# Side-chain replacements in a nanobody against 5-formyltetrahydrofolate cyclo-ligase

The target was 5-formyltetrahydrofolate cyclo-ligase from Gammaproteobacteria.

Target sequence: MNKAEARELISKGFKSLTASSKSYQEKVHLDFIKDHLEKKKFSHVASYMSLPHEVSTEKINKFLTDSKNHLYLPKINSKSNKLEFVLCNKKTKFRKNSLNILEPMSEETIELEKLNAVIVPLRAFNENFQRLGFGGGFYDKTFSGVTEPEFIGLAYEFQFIKKLILEDFDLKLDVVFTDKQLL

Starting nanobody, numbered sequentially along the chain: EVQLQASGGGLVQAGGSLRLSCAASGSISYIRSMAWYRQSPGKERELVAKSIFSSKDYADSVKGRFTISNDAAKNTVDLQMNSLKPEDTAVYYCNALIRSAGSRSVDADDVWGQGTQVTVSS

Folding the sequences together gives this model.
């Protein structure tokens, strides 16, 4: 399956989601993240601000701000086409960037190598844990040559496309949690 | 250190059933896939069944008779073997593609369990 076919298939999957399926996904992924961070003793975690056609991170981000963890969220550096990750808390204010994506107004950046984990948004992933992203290449460029963080994917089961043809230089995920089970 | 323990083998009459179980233990960070292989005397080890997420692959010789299932909470994979034939007689090995909890490598390790004998009498 090529990238264009995969993007269409995944769009249909997200359109078919019920409120019940979304609620279940949020519960399951929150539970997996809590357990995973505790077992790994991870406390510096990058996440993302989920859009409607992405796996929701809302409960995870709230958990990270309500606990002794440190939540980092991305800002786009438009000159480099790379992401910066900034510390966020309950008081952090947000504004939309030129891509209509909410960004934190915080200026407290973290060195990428000091992140314990990065929750990476994806459209699809294959059996080699290669991901299909949203086309900007921001995560791939940002984490090129950076191996210290664990790269975590959150997905619905339908986002797994076993034989999806992807390029080898793209960011690979270390683990993917689906809404059904960890494998 | 990560270990796989296979169990459930034995002697069974043709047409009978067995359930193999494989449990992963030790410092496990996550499991990417689990599989069952088998080896008959004088033959190479062959894939019997593989589970990765919702995808399940079977050798043609066992399709429709064998079912692989997993329990992520227990880090186990089972192989339900029905309608057994004398040709299914082999040592069965479980395999997992996993990452140790203490590993700094992003690559998963290929881990093998000890074999369990399955003998199907006519």
């Amino acid at each position: 399956m090529n990238k264009a076919e995969a993007r269409e298939l995944i769009s249909k999957g997200f359109k078919s989601l019920t409120a019940s399926s979304k609620s279940y996904q949020e519960k399951v992924h929150l539970d997996f993240i809590k357990d995973h961070l505790e077992k790994k003793k991870f406390s510096h975690v990058a996440s993302y601000m989920s859009l409607p056609h992405e796996v929701s991170t809302e409960k995870i981000n709230k958990f990270l701000t309500d606990s002794k963890n440190h939540l980092y969220l991305p800002k786009i550096n438009s000159k480099s086409n790379k992401l910066e990750f900034v510390l966020c808390n309950k008081k952090t204010k947000f504004r939309k960037n030129s891509l209509n994506i909410l960004e934190p107004m915080s200026e407290e950046t973290i060195e990428l190598e000091k992140l314990n984990a990065v929750i990476v948004p994806l459209r699809a992933f294959n059996e080699n844990f290669q991901r299909l992203g949203f086309g900007g290449g921001f995560y791939d460029k940002t984490f090129s040559g950076v191996t210290e963080p664990e790269f975590i994917g959150l997905a619905y089961e339908f986002q797994f496309i076993k034989k999806l043809i992807l390029e080898d230089f793209d960011l690979k995920l270390d683990v993917v949690f689906t809404d059904k089970q960890l494998l | 250190e990560v270990q796989l323990q296979a169990s459930g083998g034995g002697l069974v009459q043709a047409g009978g059933s067995l359930r193999l179980s494989c449990a992963a233990s030790g410092s496990i960070s996550y499991i990417r896939s689990m599989a069952w292989y088998r080896q008959s005397p004088g033959k190479e080890r062959e894939l019997v069944a593989k589970s990765i997420f919702s995808s399940k692959d079977y050798a043609d010789s066992v399709k429709g008779r064998f079912t692989i299932s997993n329990d992520a909470a227990k880090n186990t994979v089972d192989l339900q073997m029905n309608s057994l034939k004398p040709e299914d007689t082999a040592v069965y090995y479980c395999n997992a593609l996993i990452r140790s909890a203490g590993s700094r490598s992003v690559d998963a390790d290929d881990v093998w369990g000890q074999g369990t004998q399955v003998t199907v009498s006519s």

All structures and binding effects described here were computed, not measured.

## Trial 1: R32K+S54N

The binder's R32, in CDR1, lay against the target's F129, while S54, in CDR2, touched the target's E157 and hydrogen-bonded to it through the binder backbone. Against the starting design, R32K+S54N likely won on binding.

K32 kept the F129 contact and hydrogen-bonded to the backbone of target E127, and N54 bonded to the backbone of E157. The binder's Y30 also reached target F177. The new side chains may have suited those backbone groups better, but neither could be credited alone. Both were carried forward.

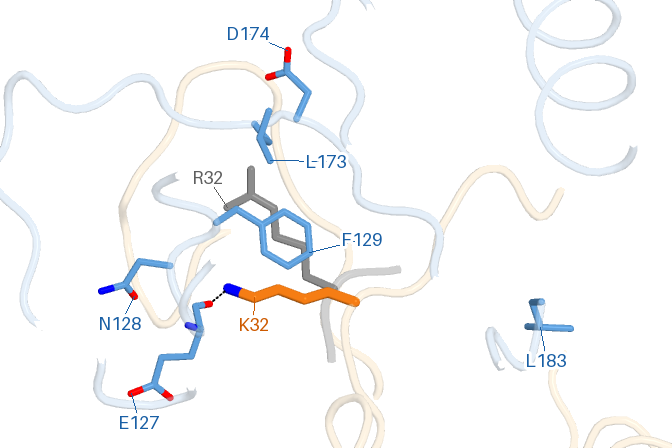
R32K near target E127, N128 and F129, with the old side chain gray, the new one orange and target residues blue. The close-ups each come from a single predicted structure, whose polar contacts are dashed; only those that persist from model to model count as bonds in the text.

## Trial 2: I31F

In CDR1, I31 rested on the target's L183 and made a backbone hydrogen bond to its Q181. The I31F variant was predicted to bind more weakly than the best design so far, so I31 stayed.

F31 touched both L182 and L183, but the Q181 bond disappeared, as did the hold of the binder's Y30 on target V176. The bulkier ring may have unsettled its neighbor.

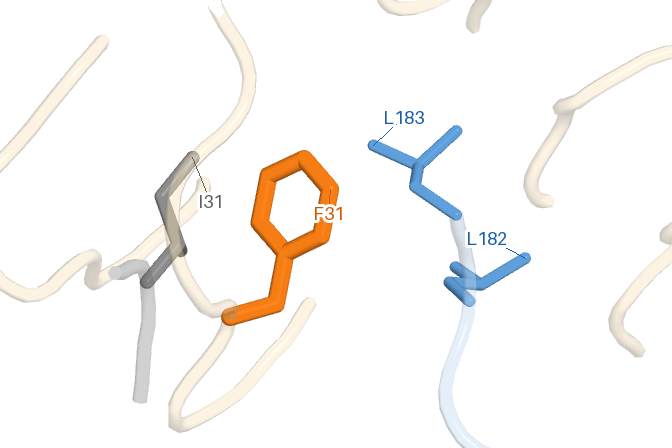
I31F beside target L182 and L183.

## Trial 3: Y30W

CDR1 residue Y30 lay across the target's F129, V175, V176 and F177, hydrogen-bonding to the V176 backbone. Y30W made no clear difference to predicted binding and was not adopted.

W30 preserved all these interactions, although the binder's K32 lost its bond to target E127. Tyrosine and tryptophan both pair an aromatic surface with a hydrogen-bond donor, which probably explained why either served on these strands.

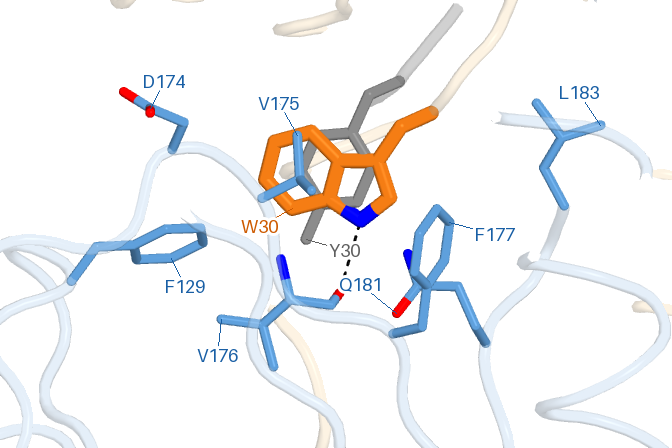
Y30W with target F129, V175, V176 and F177.

## Trial 4: F53P+S105N

F53, in CDR2, nestled among the target's F125, F129, F160 and T178, whereas S105, in CDR3, had no lasting contact. F53P+S105N probably impaired binding severely, and the pair was discarded.

The variant could not be placed reliably on the target, so no new contacts could be read. Proline removes the aromatic ring and restricts the backbone, making F53P the natural suspect, but this trial alone could not separate the replacements.

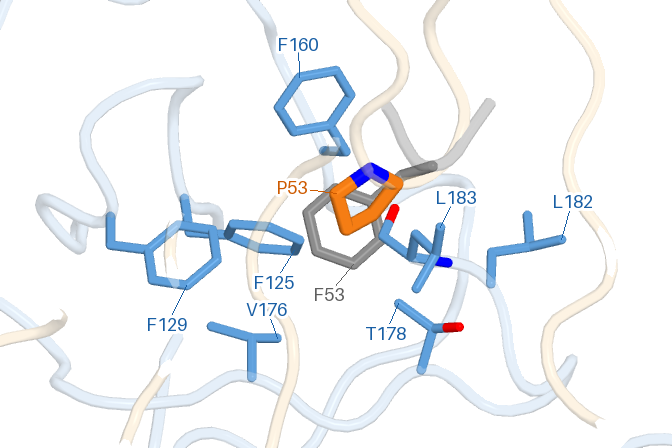
F53P with target F125, F129, F160 and T178.

## Trial 5: S105N

Here the serine at CDR3 position 105, which had no regular target partner, was replaced by itself. Following S105N, predicted binding was essentially unaltered, and serine was retained.

N105 found no partner either. Since this replacement was tolerated alone, the large loss in trial 4 most likely came from F53P.

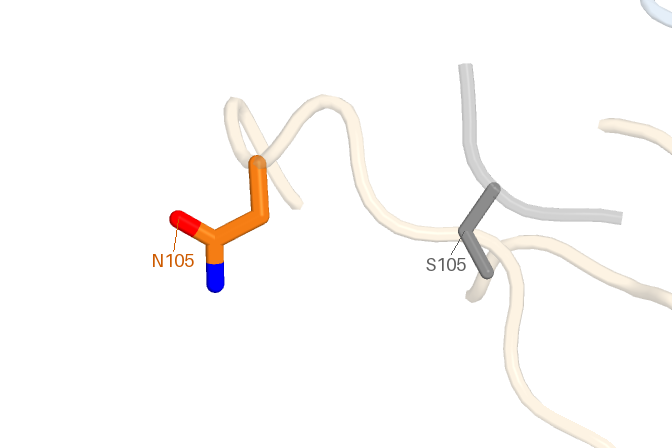
S105N, with the old binder laid onto the new pose and no target residue near enough to draw.

## Trial 6: A108Y

A108, also in CDR3, made no consistent contact with the target. Against the best design so far, A108Y likely won on binding by a wide margin, and it was carried forward.

Y108 hydrogen-bonded to the backbone of target D174, and the binder's framework residue V77 settled against target L182 and L183. Tyrosine apparently spanned a gap that alanine could not, adding an anchor that may have steadied the wider interface.

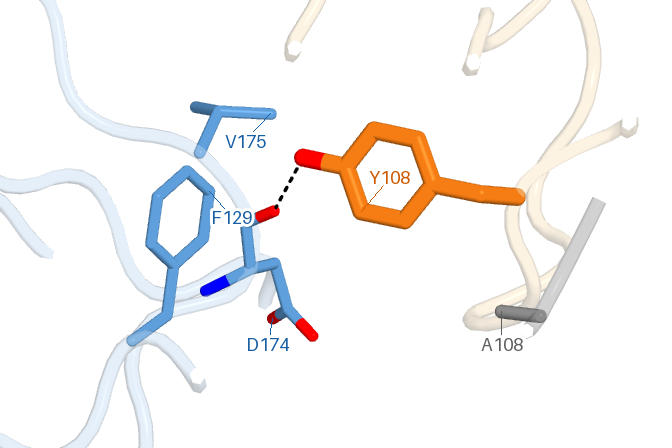
A108Y near target F129, D174 and V175, with the old binder laid onto the new pose.

## Trial 7: S29D+S103I

S29 in CDR1 touched the target's helical residue K40, and S103 in CDR3 hydrogen-bonded to K40 through its own backbone. By the model's reckoning, S29D+S103I bound about as well as the best design so far. Neither replacement was kept.

D29 formed a salt bridge with K40 but also sat near the target's negatively charged E150, so attraction and repulsion may have canceled. I103 preserved the backbone bond, which needs no particular side chain.

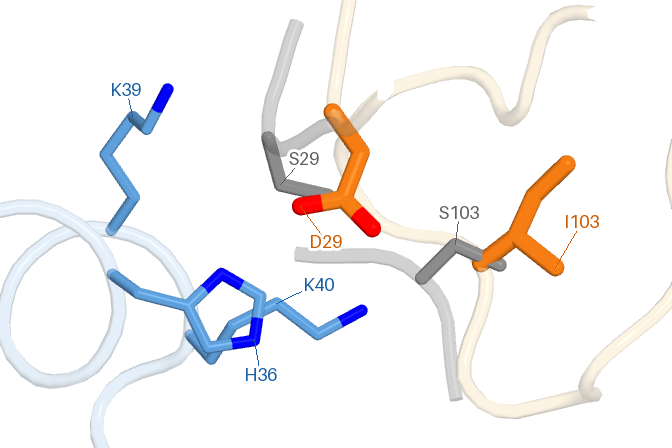
S29D+S103I beside target H36, K39 and K40.

## Trial 8: I31G

This replacement removed the side chain of the binder's I31, which leaned on the target's terminal L183. I31G made computed binding far weaker and was rejected.

G31 had no stable contact, and the nanobody shifted. Its Y30 left target F129 and V176 and met H36 instead. Taken with I31F, this suggested that a medium-sized hydrophobic side chain held CDR1 in place, with phenylalanine too bulky and glycine too small or flexible.

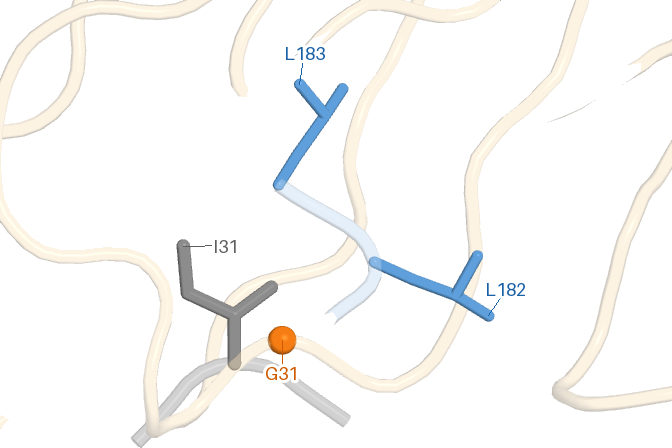
I31G beside target L182 and L183.

## Trial 9: F53Y

F53Y added a hydroxyl to the CDR2 ring seated among the target's F125, F129, F160 and T178. It probably impaired binding, so phenylalanine remained.

Y53 kept those contacts and even hydrogen-bonded to the backbone of target V176, but the binder's M34 and V77 lost touch with target L183. Accommodating a polar group in this largely hydrophobic site may have cost more than the bond returned.

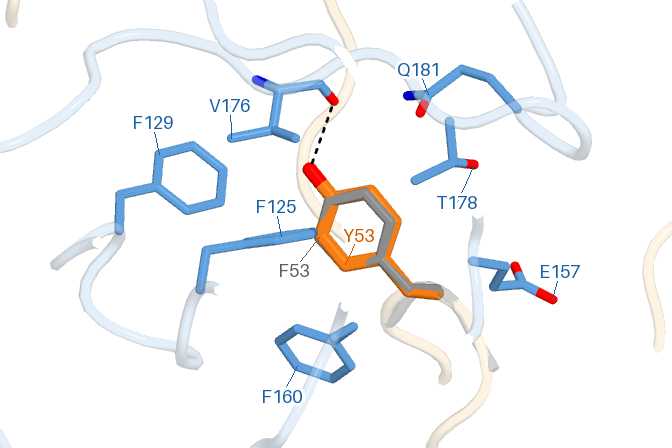
F53Y with target F125, F129, F160, V176 and T178.

## Trial 10: K32L+Y108A

The binder's K32 touched target F129 and bonded to the E127 backbone, while its Y108 bonded to the backbone of target D174. Following K32L+Y108A, predicted binding was greatly reduced, and both replacements were dropped.

L32 still touched F129, but both hydrogen bonds vanished and the nanobody moved, drawing its Y30 away from target F129 and V175. Undoing the gain of trial 6 could explain much of the loss, leaving the effect of K32L uncertain.

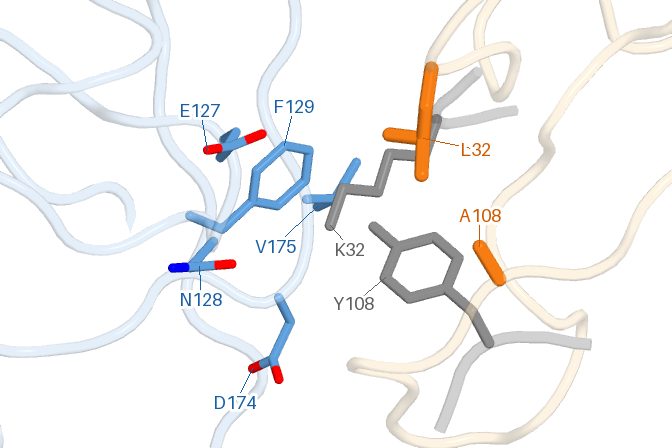
K32L+Y108A with target E127, F129 and D174.

## Trial 11: I52H

I52, in CDR2, sat against F160 in a target loop. Compared with the best design so far, I52H likely lost heavily on binding and was set aside.

H52 touched F160 and target K162, while the binder's V77 came away from target L182 and L183. A polar ring may have been a poor substitute for isoleucine between a phenyl ring and a lysine, though the contacts did not fully explain so large a loss.

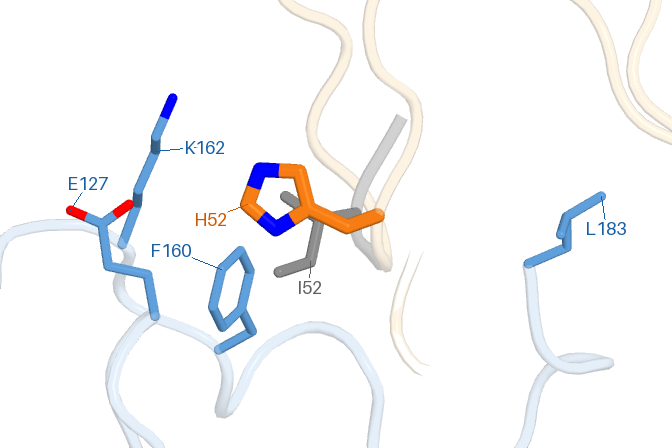
I52H near target E127, F160 and K162.

## Trial 12: A101R

A101, in CDR3, rested against the target's helical K39. The A101R variant was modelled to bind about as well as the best design so far and was not taken further.

R101 maintained the contact but brought a positive charge close to that lysine. The long, flexible side chains may have had enough room to soften the repulsion.

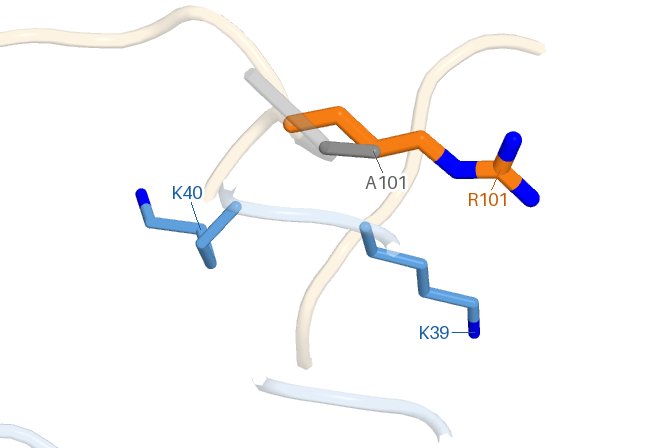
A101R beside target K39 and K40.

## Trial 13: Y108V

The binder's Y108 reached the backbone of target D174 with a hydrogen bond. Y108V made predicted binding much weaker, and tyrosine stayed.

V108 made no lasting contact, and the binder's M34 lost target L182 and L183. Like alanine, valine was presumably too short, and its side chain cannot form hydrogen bonds.

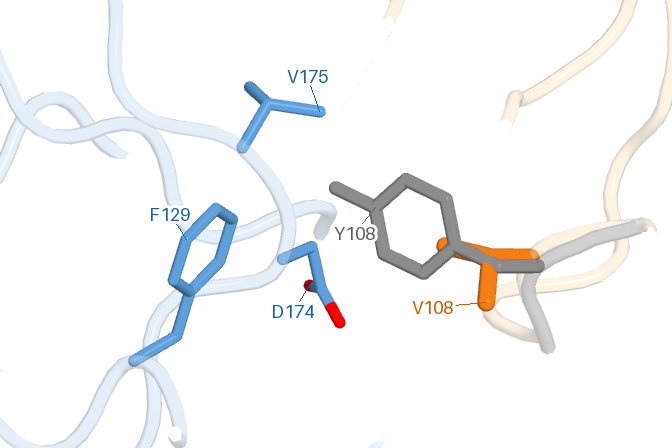
Y108V near target F129, D174 and V175.

## Trial 14: Y108H

Next, histidine replaced the same CDR3 tyrosine, the partner of the target's D174 backbone. Y108H probably impaired binding and was not retained.

H108 lay against target F129 but missed the D174 bond. The predicted loss was smaller than with valine, suggesting that a ring recovered some of the benefit, while the full effect needed tyrosine's reach and hydroxyl.

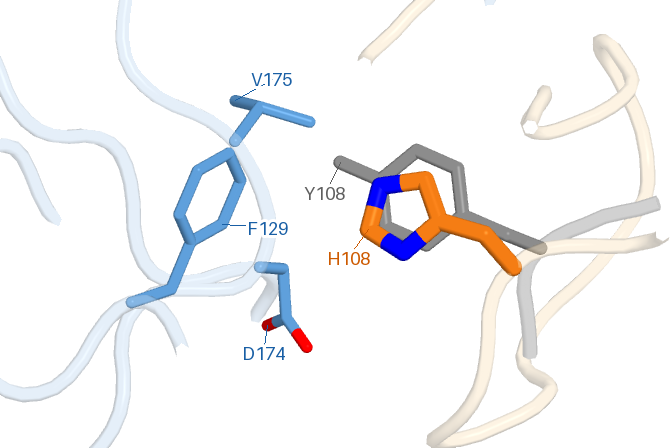
Y108H near target F129, D174 and V175.

## Trial 15: S29H

The small CDR1 residue S29 touched the target's K40. Following S29H, computed binding was about the same, so serine was left in place.

H29 spread over target H36, K39 and K40 and hydrogen-bonded to H36. Meanwhile, the backbone bond to K40 passed from the binder's S103 to G102. As in trial 7, extra interactions with this helix brought no evident benefit, perhaps because they competed with water.

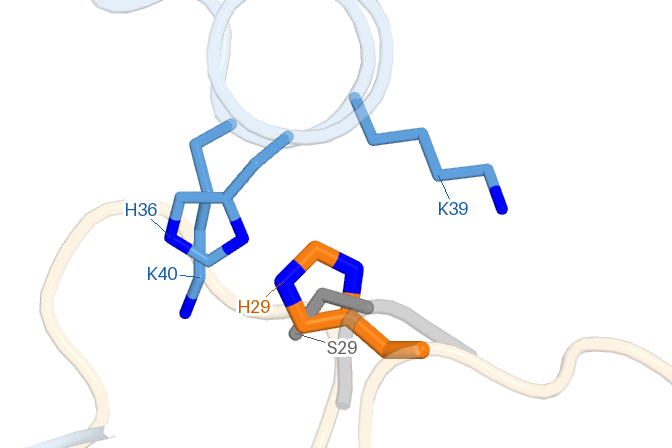
S29H beside target H36, K39 and K40.

## Trial 16: A101G

A101G removed the CDR3 methyl group that touched the target's K39. Against the best design so far, it likely tied on binding, and alanine was kept.

G101 only grazed K39 and neighboring K40. With both glycine and arginine tolerated, this side chain seemed to contribute little.

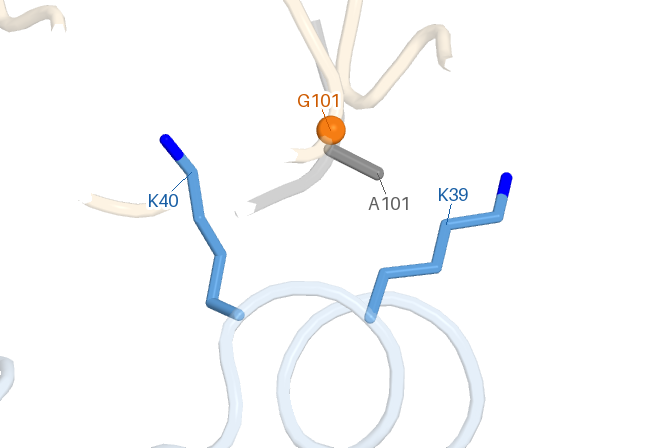
A101G beside target K39 and K40.

## Trial 17: I52T+Y108F

The binder's I52 leaned on target F160, and its Y108 bonded to the backbone of target D174. By the model's reckoning, I52T+Y108F bound far more weakly than the best design so far, and it was abandoned.

T52 scarcely reached F160, while F108, lacking the hydroxyl, lost its bond and lay against target F129. Both changes were plausible causes, given earlier trials, but neither was tested alone.

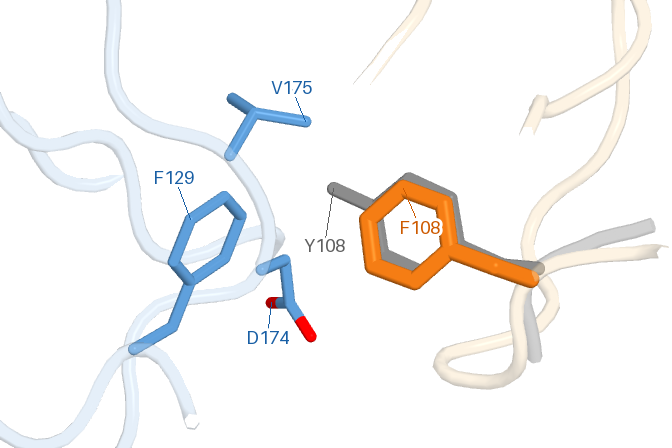
Y108F near target F129, D174 and V175.

## Trial 18: V106H

V106, in CDR3, only brushed the target's D174. V106H made predicted binding stronger and was carried forward.

H106 fitted against target T147, F151 and D174, hydrogen-bonding to D174 and the T147 backbone. A ring able to donate and accept hydrogen bonds probably suited this mixed polar and aromatic patch better than valine did.

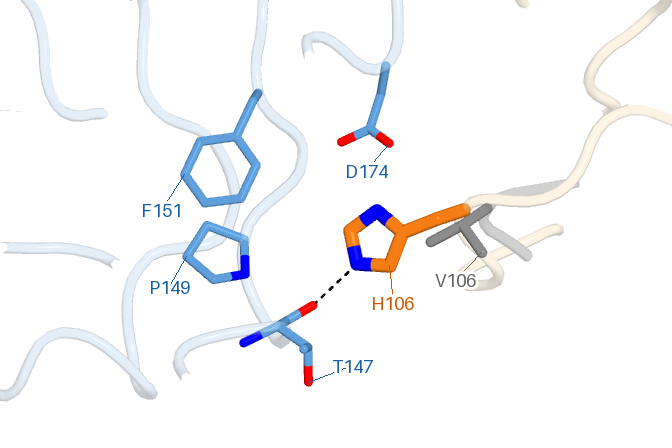
V106H with target T147, P149, F151 and D174.

## The final design and what the target wants

The best design overall carried R32K+S54N+V106H+A108Y. It was predicted to bind far better than the starting nanobody, with a confidently modelled interface.

Final sequence: EVQLQASGGGLVQAGGSLRLSCAASGSISYIKSMAWYRQSPGKERELVAKSIFNSKDYADSVKGRFTISNDAAKNTVDLQMNSLKPEDTAVYYCNALIRSAGSRSHDYDDVWGQGTQVTVSS

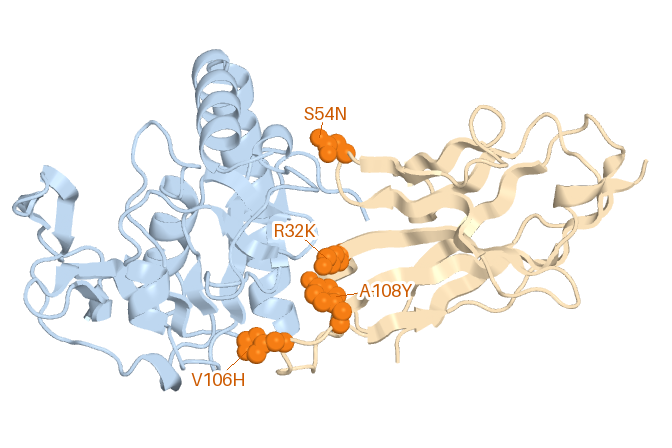
The final complex, with the target pale blue, the binder pale orange and side chains that differ from the start as orange spheres.

The predictions favored a hydrophobic center: binder F53 among target F125, F129, F160 and T178, with I52 against F160. In CDR1, they favored tyrosine or tryptophan at position 30 along target V175 to F177, and isoleucine at 31 against target L183.

Around that center, they favored side chains able to hydrogen-bond to the target's backbone. Binder Y108 at target D174 gave the largest predicted gain, and binder H106 added to it by engaging target T147 and D174. The binder's K32 and N54 were favored as a pair. Its S55 and D57 bonded to target K162, but were never varied.

Binder positions 29, 101, 103 and 105 tolerated the replacements tried without benefiting. The predictions argued against glycine or phenylalanine at 31, histidine at 52, proline or tyrosine at 53, and shorter side chains at 108. An added contact appeared worthwhile only where it suited the local chemistry and left the main anchors seated.